Mutating a minibinder against a Roseivirga DUF4252 protein

The target is a DUF4252 domain-containing protein from Roseivirga.

Target sequence: MNRIKSSVLLLTLLVIVACSGERSKISTGDSDYFDLASLLNDQIKYLTQTDAKLQKELTAQGANETLTIDPDSVKGWERQLKLFFEADINKIGYDGEYYQEQLPVINGLSKKIFAAKNQKHPVKVLECTYEGENLKEVRVSIKESNTVYEMTKEMSLHFNAEEHLIGFNIKGGESMAVKEDLNYSIVGTILY

Starting minibinder: MSESSRIKAEMLKAAIKEFSIQTDRLKALLMTGDFADISETQKYRKELLDLMDYLVKELAEAAK

Backbone model:
Amino acid sequence: MNRIKSSVLLLTLLVIVACSGERSKISTGDSDYFDLASLLNDQIKYLTQTDAKLQKELTAQGANETLTIDPDSVKGWERQLKLFFEADINKIGYDGEYYQEQLPVINGLSKKIFAAKNQKHPVKVLECTYEGENLKEVRVSIKESNTVYEMTKEMSLHFNAEEHLIGFNIKGGESMAVKEDLNYSIVGTILY
Amino acid sequence: MSESSRIKAEMLKAAIKEFSIQTDRLKALLMTGDFADISETQKYRKELLDLMDYLVKELAEAAK
Repeated sequence: MNRIKSSVLLLTLLVIVACSGERSKISTGDSDYFDLASLLNDQIKYLTQTDAKLQKELTAQGANETLTIDPDSVKGWERQLKLFFEADINKIGYDGEYYQEQLPVINGLSKKIFAAKNQKHPVKVLECTYEGENLKEVRVSIKESNTVYEMTKEMSLHFNAEEHLIGFNIKGGESMAVKEDLNYSIVGTILY
Repeated sequence: MSESSRIKAEMLKAAIKEFSIQTDRLKALLMTGDFADISETQKYRKELLDLMDYLVKELAEAAK
């Protein structure tokens, strides 16, 4: 279903790229955006079924640690992917709040980009990269600010040729008037 | 300074102190915690930042 604000661009992009279908998602919301929550739930089923482990490398303020975690359950994996669930833009009330653009195929890769129309939305950009019909990467850019702080978060999910999650990355930064800056990086590797 | 402004200044000081405590908690959670605990701590830190933003604006307006 077309949005009037971006209907010409969205319709054109859908026609050029989506010869097989407009949307093939199980939605947790009422918008036409990428359904990150359903993707994550599907991955959690597979991660749990295969008894996968998670290796995390954490860097914060000059300290570095590596941990191997056994989430051991659906709930365990939900806790480990919580920050990505929070980046879902496919929510009730978000209809019309994001521009959508389908970029043409370059070097066998195509991208679908969702960009916030309003600076109030924390998720500024969500970008899905495909090789053919296979999802390869989801990138998320988050920014929040007010008179006392600025916070940024850059996150990504990475998938193999079978569309199974193989890793993730989170890089966060905060600057504020009342406390020193906080910078951190978290790299997750799925161990099947 | 008015009683209202004095109360708001004390609230701001308390919010900054609590935010510092929660920042130390976040730093610890980044090293050993899971993302659900990080998310909960970040939500509370965000509420404190919103409160500080409000109080700073109110005190600045009262100083005119």

All structures and effects described here are computed predictions, and none has been checked by experiment.

The first mutant is p.Phe35Tyr/p.Met52Phe/p.Asp53Thr, all in the binder's second helix. Phe35 rests against target Lys56, Gln80, Leu83, Phe168, Ile170 and Ile186, Met52 grazes target Val148, and Asp53 hydrogen-bonds to target Thr147. Predicted binding is sharply reduced, so the starting design remains the incumbent. No reliable pose emerges. Burying a tyrosine hydroxyl in this largely hydrophobic pocket may be costly, though the other mutations could contribute.

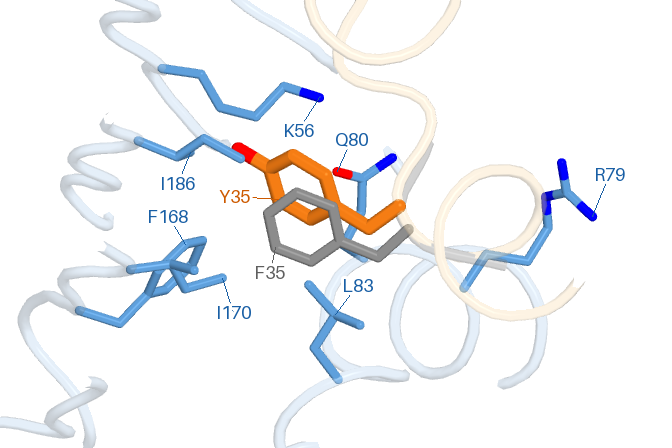
The p.Phe35Tyr site, with the old side chain gray, the new one orange, and target residues including Leu83, Phe168 and Ile170 blue. Each close-up shows one of several predicted models, with close polar atoms joined by dashes; the discussion ignores those that don't recur across predictions.

In p.Leu30Ile/p.Phe35Arg, the same pocket residue changes along with first-helix Leu30, which touches target Tyr184. This mutant is a far poorer predicted binder and cannot be placed with confidence. Arginine's length and charge plausibly suit neither the nonpolar lining nor nearby target Lys56.

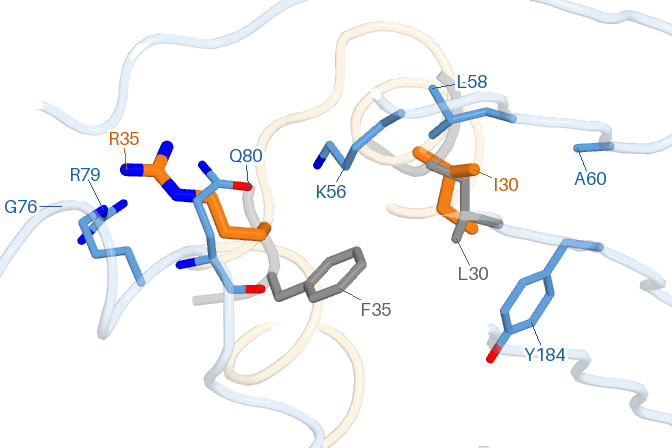
Mutant p.Leu30Ile/p.Phe35Arg laid onto the earlier pose, near target Lys56, Gln80 and Tyr184.

Next comes p.Phe19Met/p.Asp53Ala/p.Lys57Asn. Binder Phe19 lies against target Met176, while Asp53 bonds to target Thr147 and Lys57 just reaches it. Predicted binding is essentially unchanged, and the incumbent stays. Met19 makes little contact and Ala53 loses the hydrogen bonds, but new ones from binder Gln42 and Asp50 to target Lys153 and Asn146, respectively, may compensate.

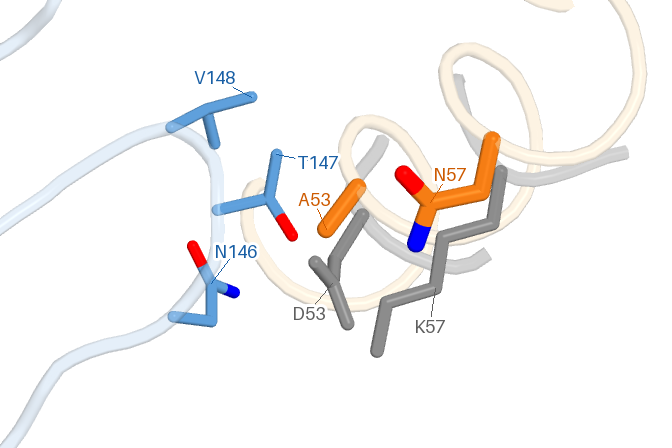
Mutations p.Asp53Ala/p.Lys57Asn beside target Asn146, Thr147 and Val148.

Mutant p.Leu30Tyr/p.Phe35Trp enlarges both the leucine beside target Tyr184 and the phenylalanine in the pocket. It is predicted to weaken binding greatly. There is no dependable pose to inspect, but one or both rings may exceed the space available.

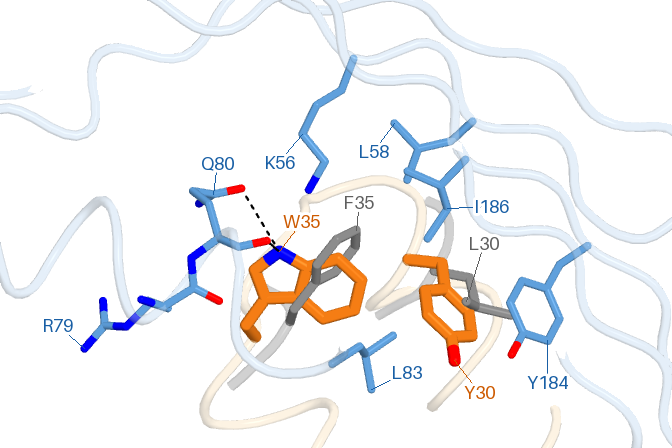
Mutations p.Leu30Tyr/p.Phe35Trp among target Leu58, Leu83, Tyr184 and Ile186.

With p.Asp37Glu/p.Lys46Arg, both charges are conserved. Binder Asp37 forms a salt bridge with target Arg79, while Lys46 pairs with target Glu144 and leans on target Tyr149. The predicted effect is negative. Glu37 finds no lasting partner, and Arg46 keeps its bridge but loses the packing, suggesting that side-chain shape matters as well as charge.

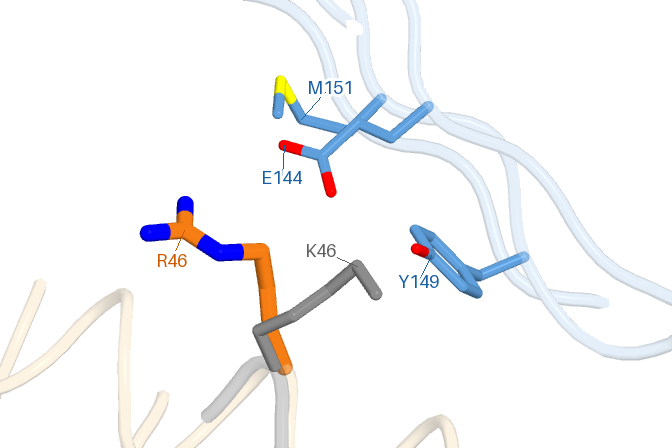
Mutation p.Lys46Arg with target Glu144, Tyr149 and Met151.

Mutant p.Ala14Phe/p.Phe35Met/p.Asp37Glu alters first-helix Ala14, which has no stable target contact, the pocket phenylalanine, and the aspartate paired with target Arg79. Predicted binding is improved, and all three mutations carry forward. Met35 nestles against target Gln80, Leu83 and Ile186, and binder Met31 and Gln42 gain contacts. Neither Phe14 nor Glu37 steadily engages the target, so flexible methionine is a plausible contributor, although its effect is not isolated.

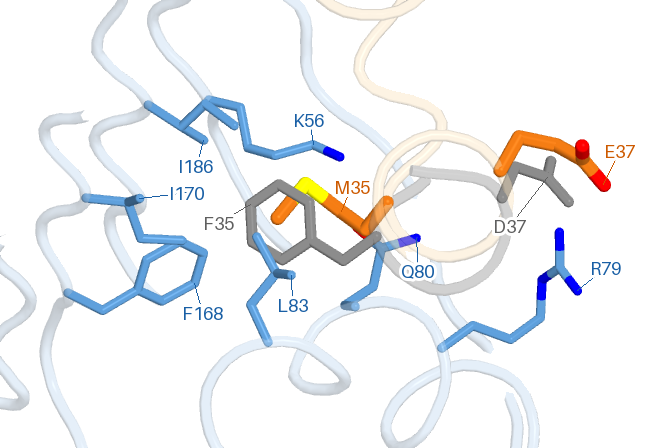
Mutations p.Phe35Met/p.Asp37Glu near target Arg79, Gln80, Leu83 and Ile186.

On this background comes p.Leu30Gln/p.Lys46Glu/p.Leu49Tyr. Binder Leu30 covers target Ala60, Leu182 and Tyr184, Lys46 pairs with target Glu144, and Leu49 meets target Tyr149. The mutant is far inferior by the score and has no trustworthy pose. Glu46 would probably repel the target glutamate, and Gln30 would bring a polar group to a hydrophobic patch.

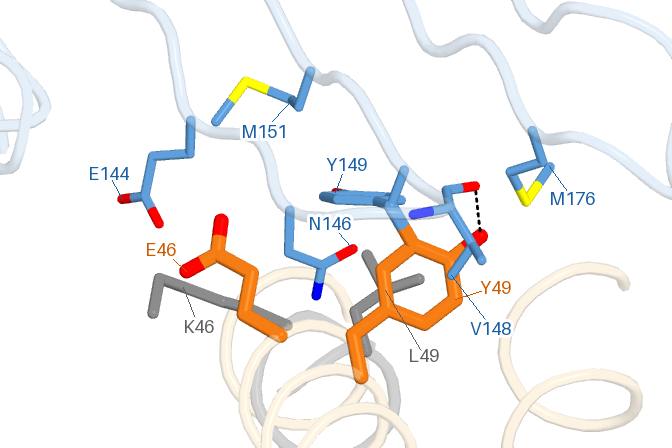
Mutations p.Lys46Glu/p.Leu49Tyr with target Glu144, Tyr149 and Met176.

Mutant p.Met31Leu/p.Met35Gln replaces two methionines. Met31, near the end of the first helix, touches target Ala60, Ala63, Asn64 and Glu65, while Met35 occupies the pocket by target Leu83. The pair is predicted to strengthen binding and becomes the incumbent. Leu31 reaches target Leu58, and Gln35 hydrogen-bonds to the backbone of target Gln80, Lys82 and Leu83 while touching target Ile170. A neutral amide can both donate and accept hydrogen bonds, which may suit a pocket edged with backbone groups. Either mutation could supply the gain.

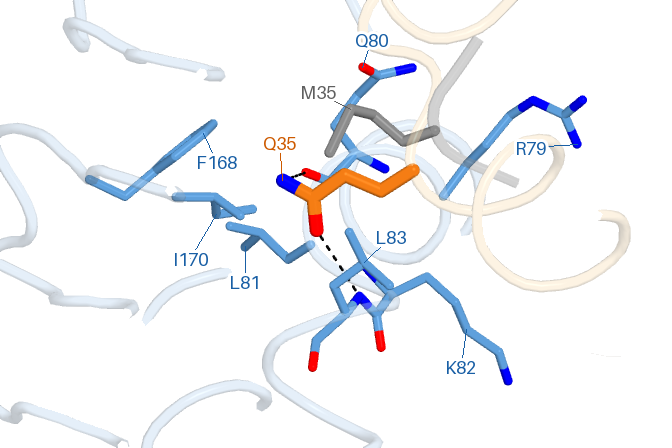
Mutation p.Met35Gln among target Gln80, Leu81, Lys82, Leu83 and Ile170.

In p.Leu30Ile/p.Gly33Ser/p.Gln35Glu, that glutamine changes together with Leu30, on the hydrophobic patch, and loop residue Gly33, whose backbone bonds to target Lys56. The predicted effect is strongly negative. Glu35 retains some backbone bonds but loses the one to target Gln80, Ile30 leaves target Leu182, and Ser33 loses the loop bond. Glutamate buries a charge and lacks the amide's donor, while serine may strain a turn suited to glycine; either could contribute.

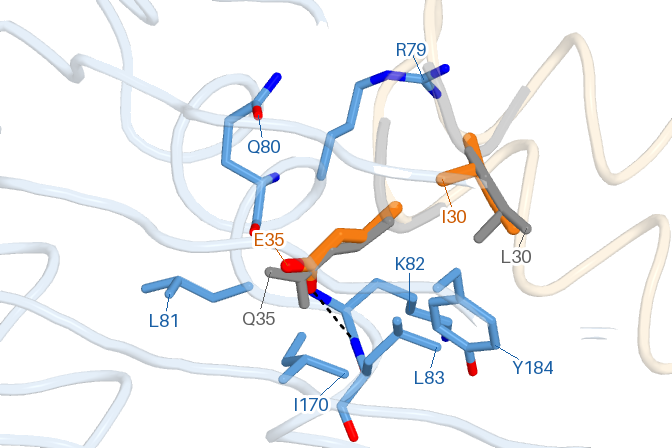
Mutations p.Leu30Ile/p.Gln35Glu with target Gln80, Lys82, Leu83 and Tyr184.

Mutant p.Leu31Gln/p.Ile38Gln makes two binder residues polar. Leu31 contacts target Leu58, Ala60, Ala63 and Glu65, whereas Ile38 only brushes target Leu83 and Ile186. It is a poorer predicted binder. Gln31 gains a hydrogen bond to target Glu65 but leaves both alanines, and binder Leu26 and Leu30 also lose packing. The new bond apparently cannot repay those losses.

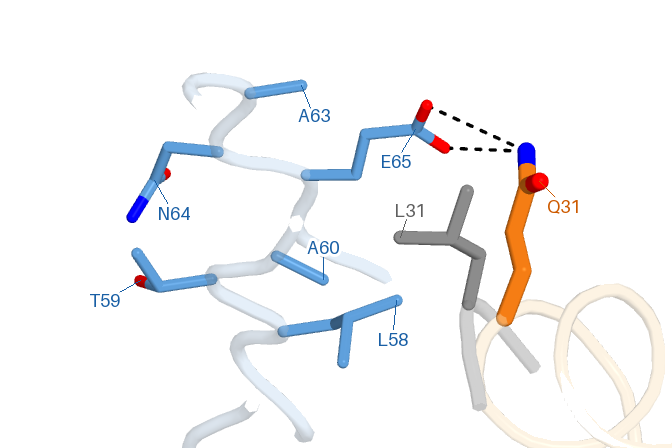
Mutation p.Leu31Gln beside target Leu58, Ala60, Ala63 and Glu65.

With p.Leu31Lys/p.Lys46Arg, the same leucine changes alongside the lysine paired with target Glu144. Predicted binding is reduced. Lys31 hardly engages the target strands, and Arg46 keeps the salt bridge but sits near positively charged target Lys153. Lost packing and repulsion are both plausible causes.

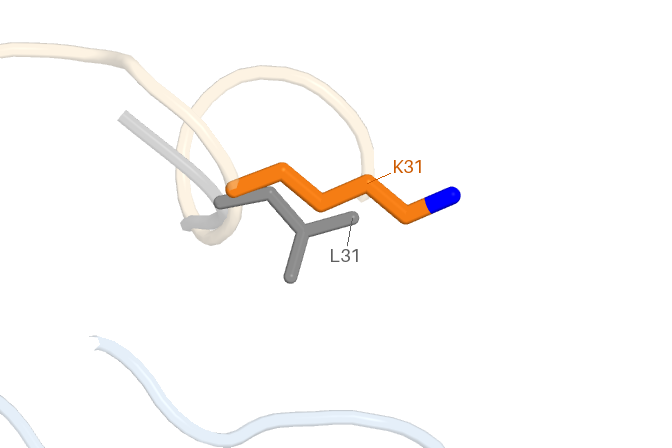
Mutation p.Leu31Lys, with the old binder laid onto the new pose and no target residue near enough to draw.

Mutant p.Phe19Leu/p.Glu37Asp replaces the ring against target Met176 and restores aspartate at position 37, where the incumbent's glutamate now bridges to target Arg79. It is superior by the score, and both mutations are kept. Asp37 maintains the bridge, Leu19 only skims the target methionine, and binder Asp34 gains a hydrogen bond to target Gln80. The shorter acid may help seat the adjoining loop, but the contacts do not clearly explain the gain.

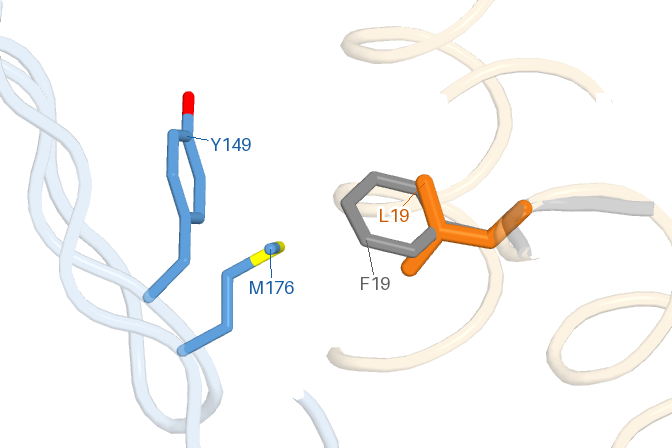
Mutation p.Phe19Leu near target Tyr149 and Met176.

In p.Lys27Thr/p.Leu49Tyr, the old lysine lies along target Leu182, while the leucine touches target Tyr149 and bonds through its backbone to target Asn146. The predicted effect is about neutral, and neither mutation is retained. Tyr49 adds contacts with target Val148 and Met176 and a hydrogen bond to target Glu174, but Thr27 loses its packing. The changes may offset each other.

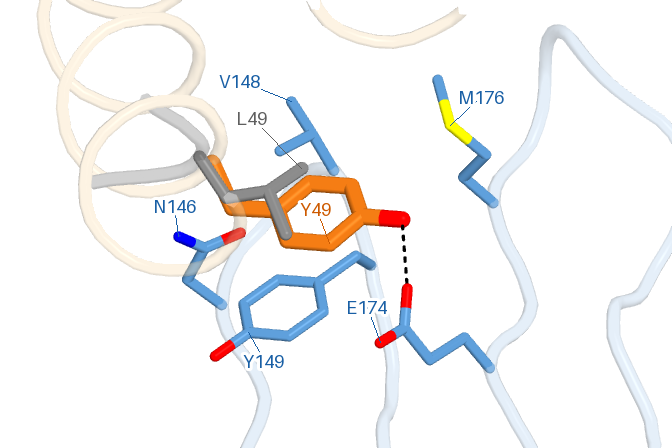
Mutation p.Leu49Tyr among target Val148, Tyr149, Glu174 and Met176.

Next, p.Leu19Gly/p.Lys46Pro replaces the leucine grazing target Met176 and the lysine bridging to target Glu144. This is predicted to weaken binding. The bridge disappears, as do backbone bonds from binder Thr32 and Gly33 to target Lys56. Glycine and proline both tend to destabilize helices, which may add to the cost.

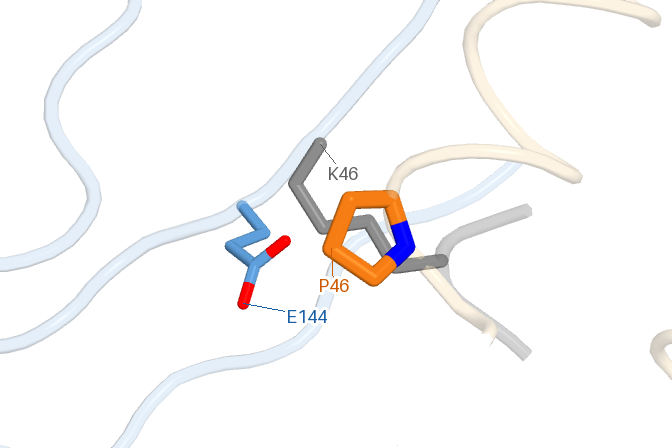
Mutation p.Lys46Pro near target Glu144, with the old binder laid onto the new pose.

Mutant p.Leu31Val/p.Arg45Lys shortens two side chains. Leu31 lies against target Ala60, Ala63 and Glu65, and Arg45 pairs with target Glu174. It is inferior by the score. Lys45 preserves the bridge while Val31 scarcely reaches the target, so lost packing seems the likelier cause.

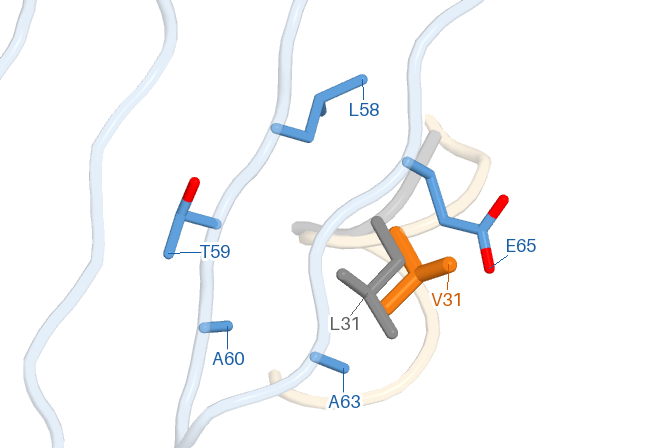
Mutation p.Leu31Val beside target Leu58, Ala60, Ala63 and Glu65.

Mutant p.Leu26Thr/p.Ala36Lys/p.Leu49Ile spans both helices. Leu26 touches target Leu182, Ala36 tucks against target Arg79 and Lys82, and Leu49 meets target Asn146 and Tyr149. Predicted binding is reduced. Thr26 makes only faint contact, Lys36 brings positive charge beside the target arginine, and Ile49 loses the backbone bond to the target asparagine. Any of these could be responsible.

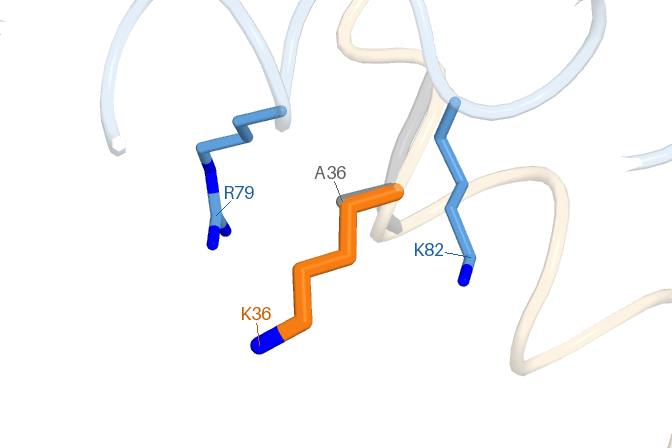
Mutation p.Ala36Lys with target Arg79 and Lys82.

In p.Arg45Tyr/p.Asp53Ser, the residues replaced are the arginine paired with target Glu174 and the aspartate bonded to both side chain and backbone of target Thr147. The predicted effect is negative. Tyr45 trades the salt bridge for packing against target Met151, Glu174 and Met176, and Ser53 keeps only the bond to the threonine side chain. The added packing seems not to replace these polar links.

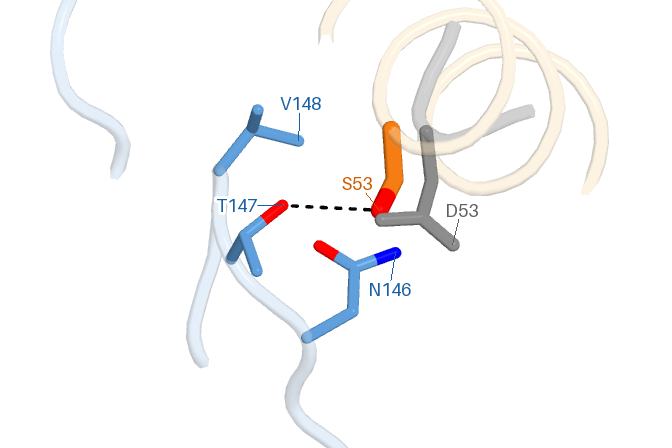
Mutation p.Asp53Ser beside target Asn146, Thr147 and Val148.

The best design overall is p.Ala14Phe/p.Phe19Leu/p.Met31Leu/p.Phe35Gln, with position 37 back to aspartate. It is a far better predicted binder than the start, and its interface is modelled with confidence.

Final sequence: MSESSRIKAEMLKFAIKELSIQTDRLKALLLTGDQADISETQKYRKELLDLMDYLVKELAEAAK

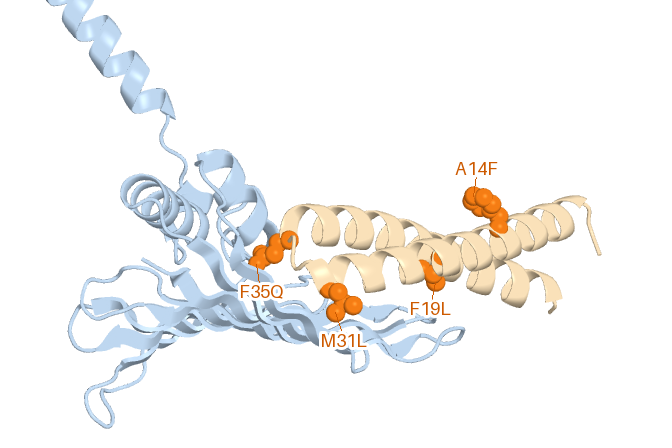
The whole final complex, with the target pale blue, the binder pale orange, and side chains that differ from the start as orange spheres.

For this target, the predictions favor a flexible, uncharged side chain at binder position 35, especially glutamine, which can bond to the target backbone around Gln80 to Leu83. They favor leucines at binder positions 26, 30 and 31, covering target Ala60, Ala63, Leu182 and Tyr184. Around the loop, the preferred binder has small Gly33 and Ala36, with Asp34 and Asp37 facing target Arg79. Along the second helix, it keeps positive residues at 45 and 46 opposite target Glu174 and Glu144, and hydrogen bonds from Gln42, Asp50 and Asp53. Binder positions 19, 49 and 53 appear to allow some variation, while Phe14 has no evident interface role.

Because the mutations come in combinations, what to avoid is inferred. The predictions disfavor charges or rings larger than phenylalanine at binder position 35, polar or shorter replacements for the three leucines, positive charge at 36, and arginine, glutamate or proline in place of Lys46.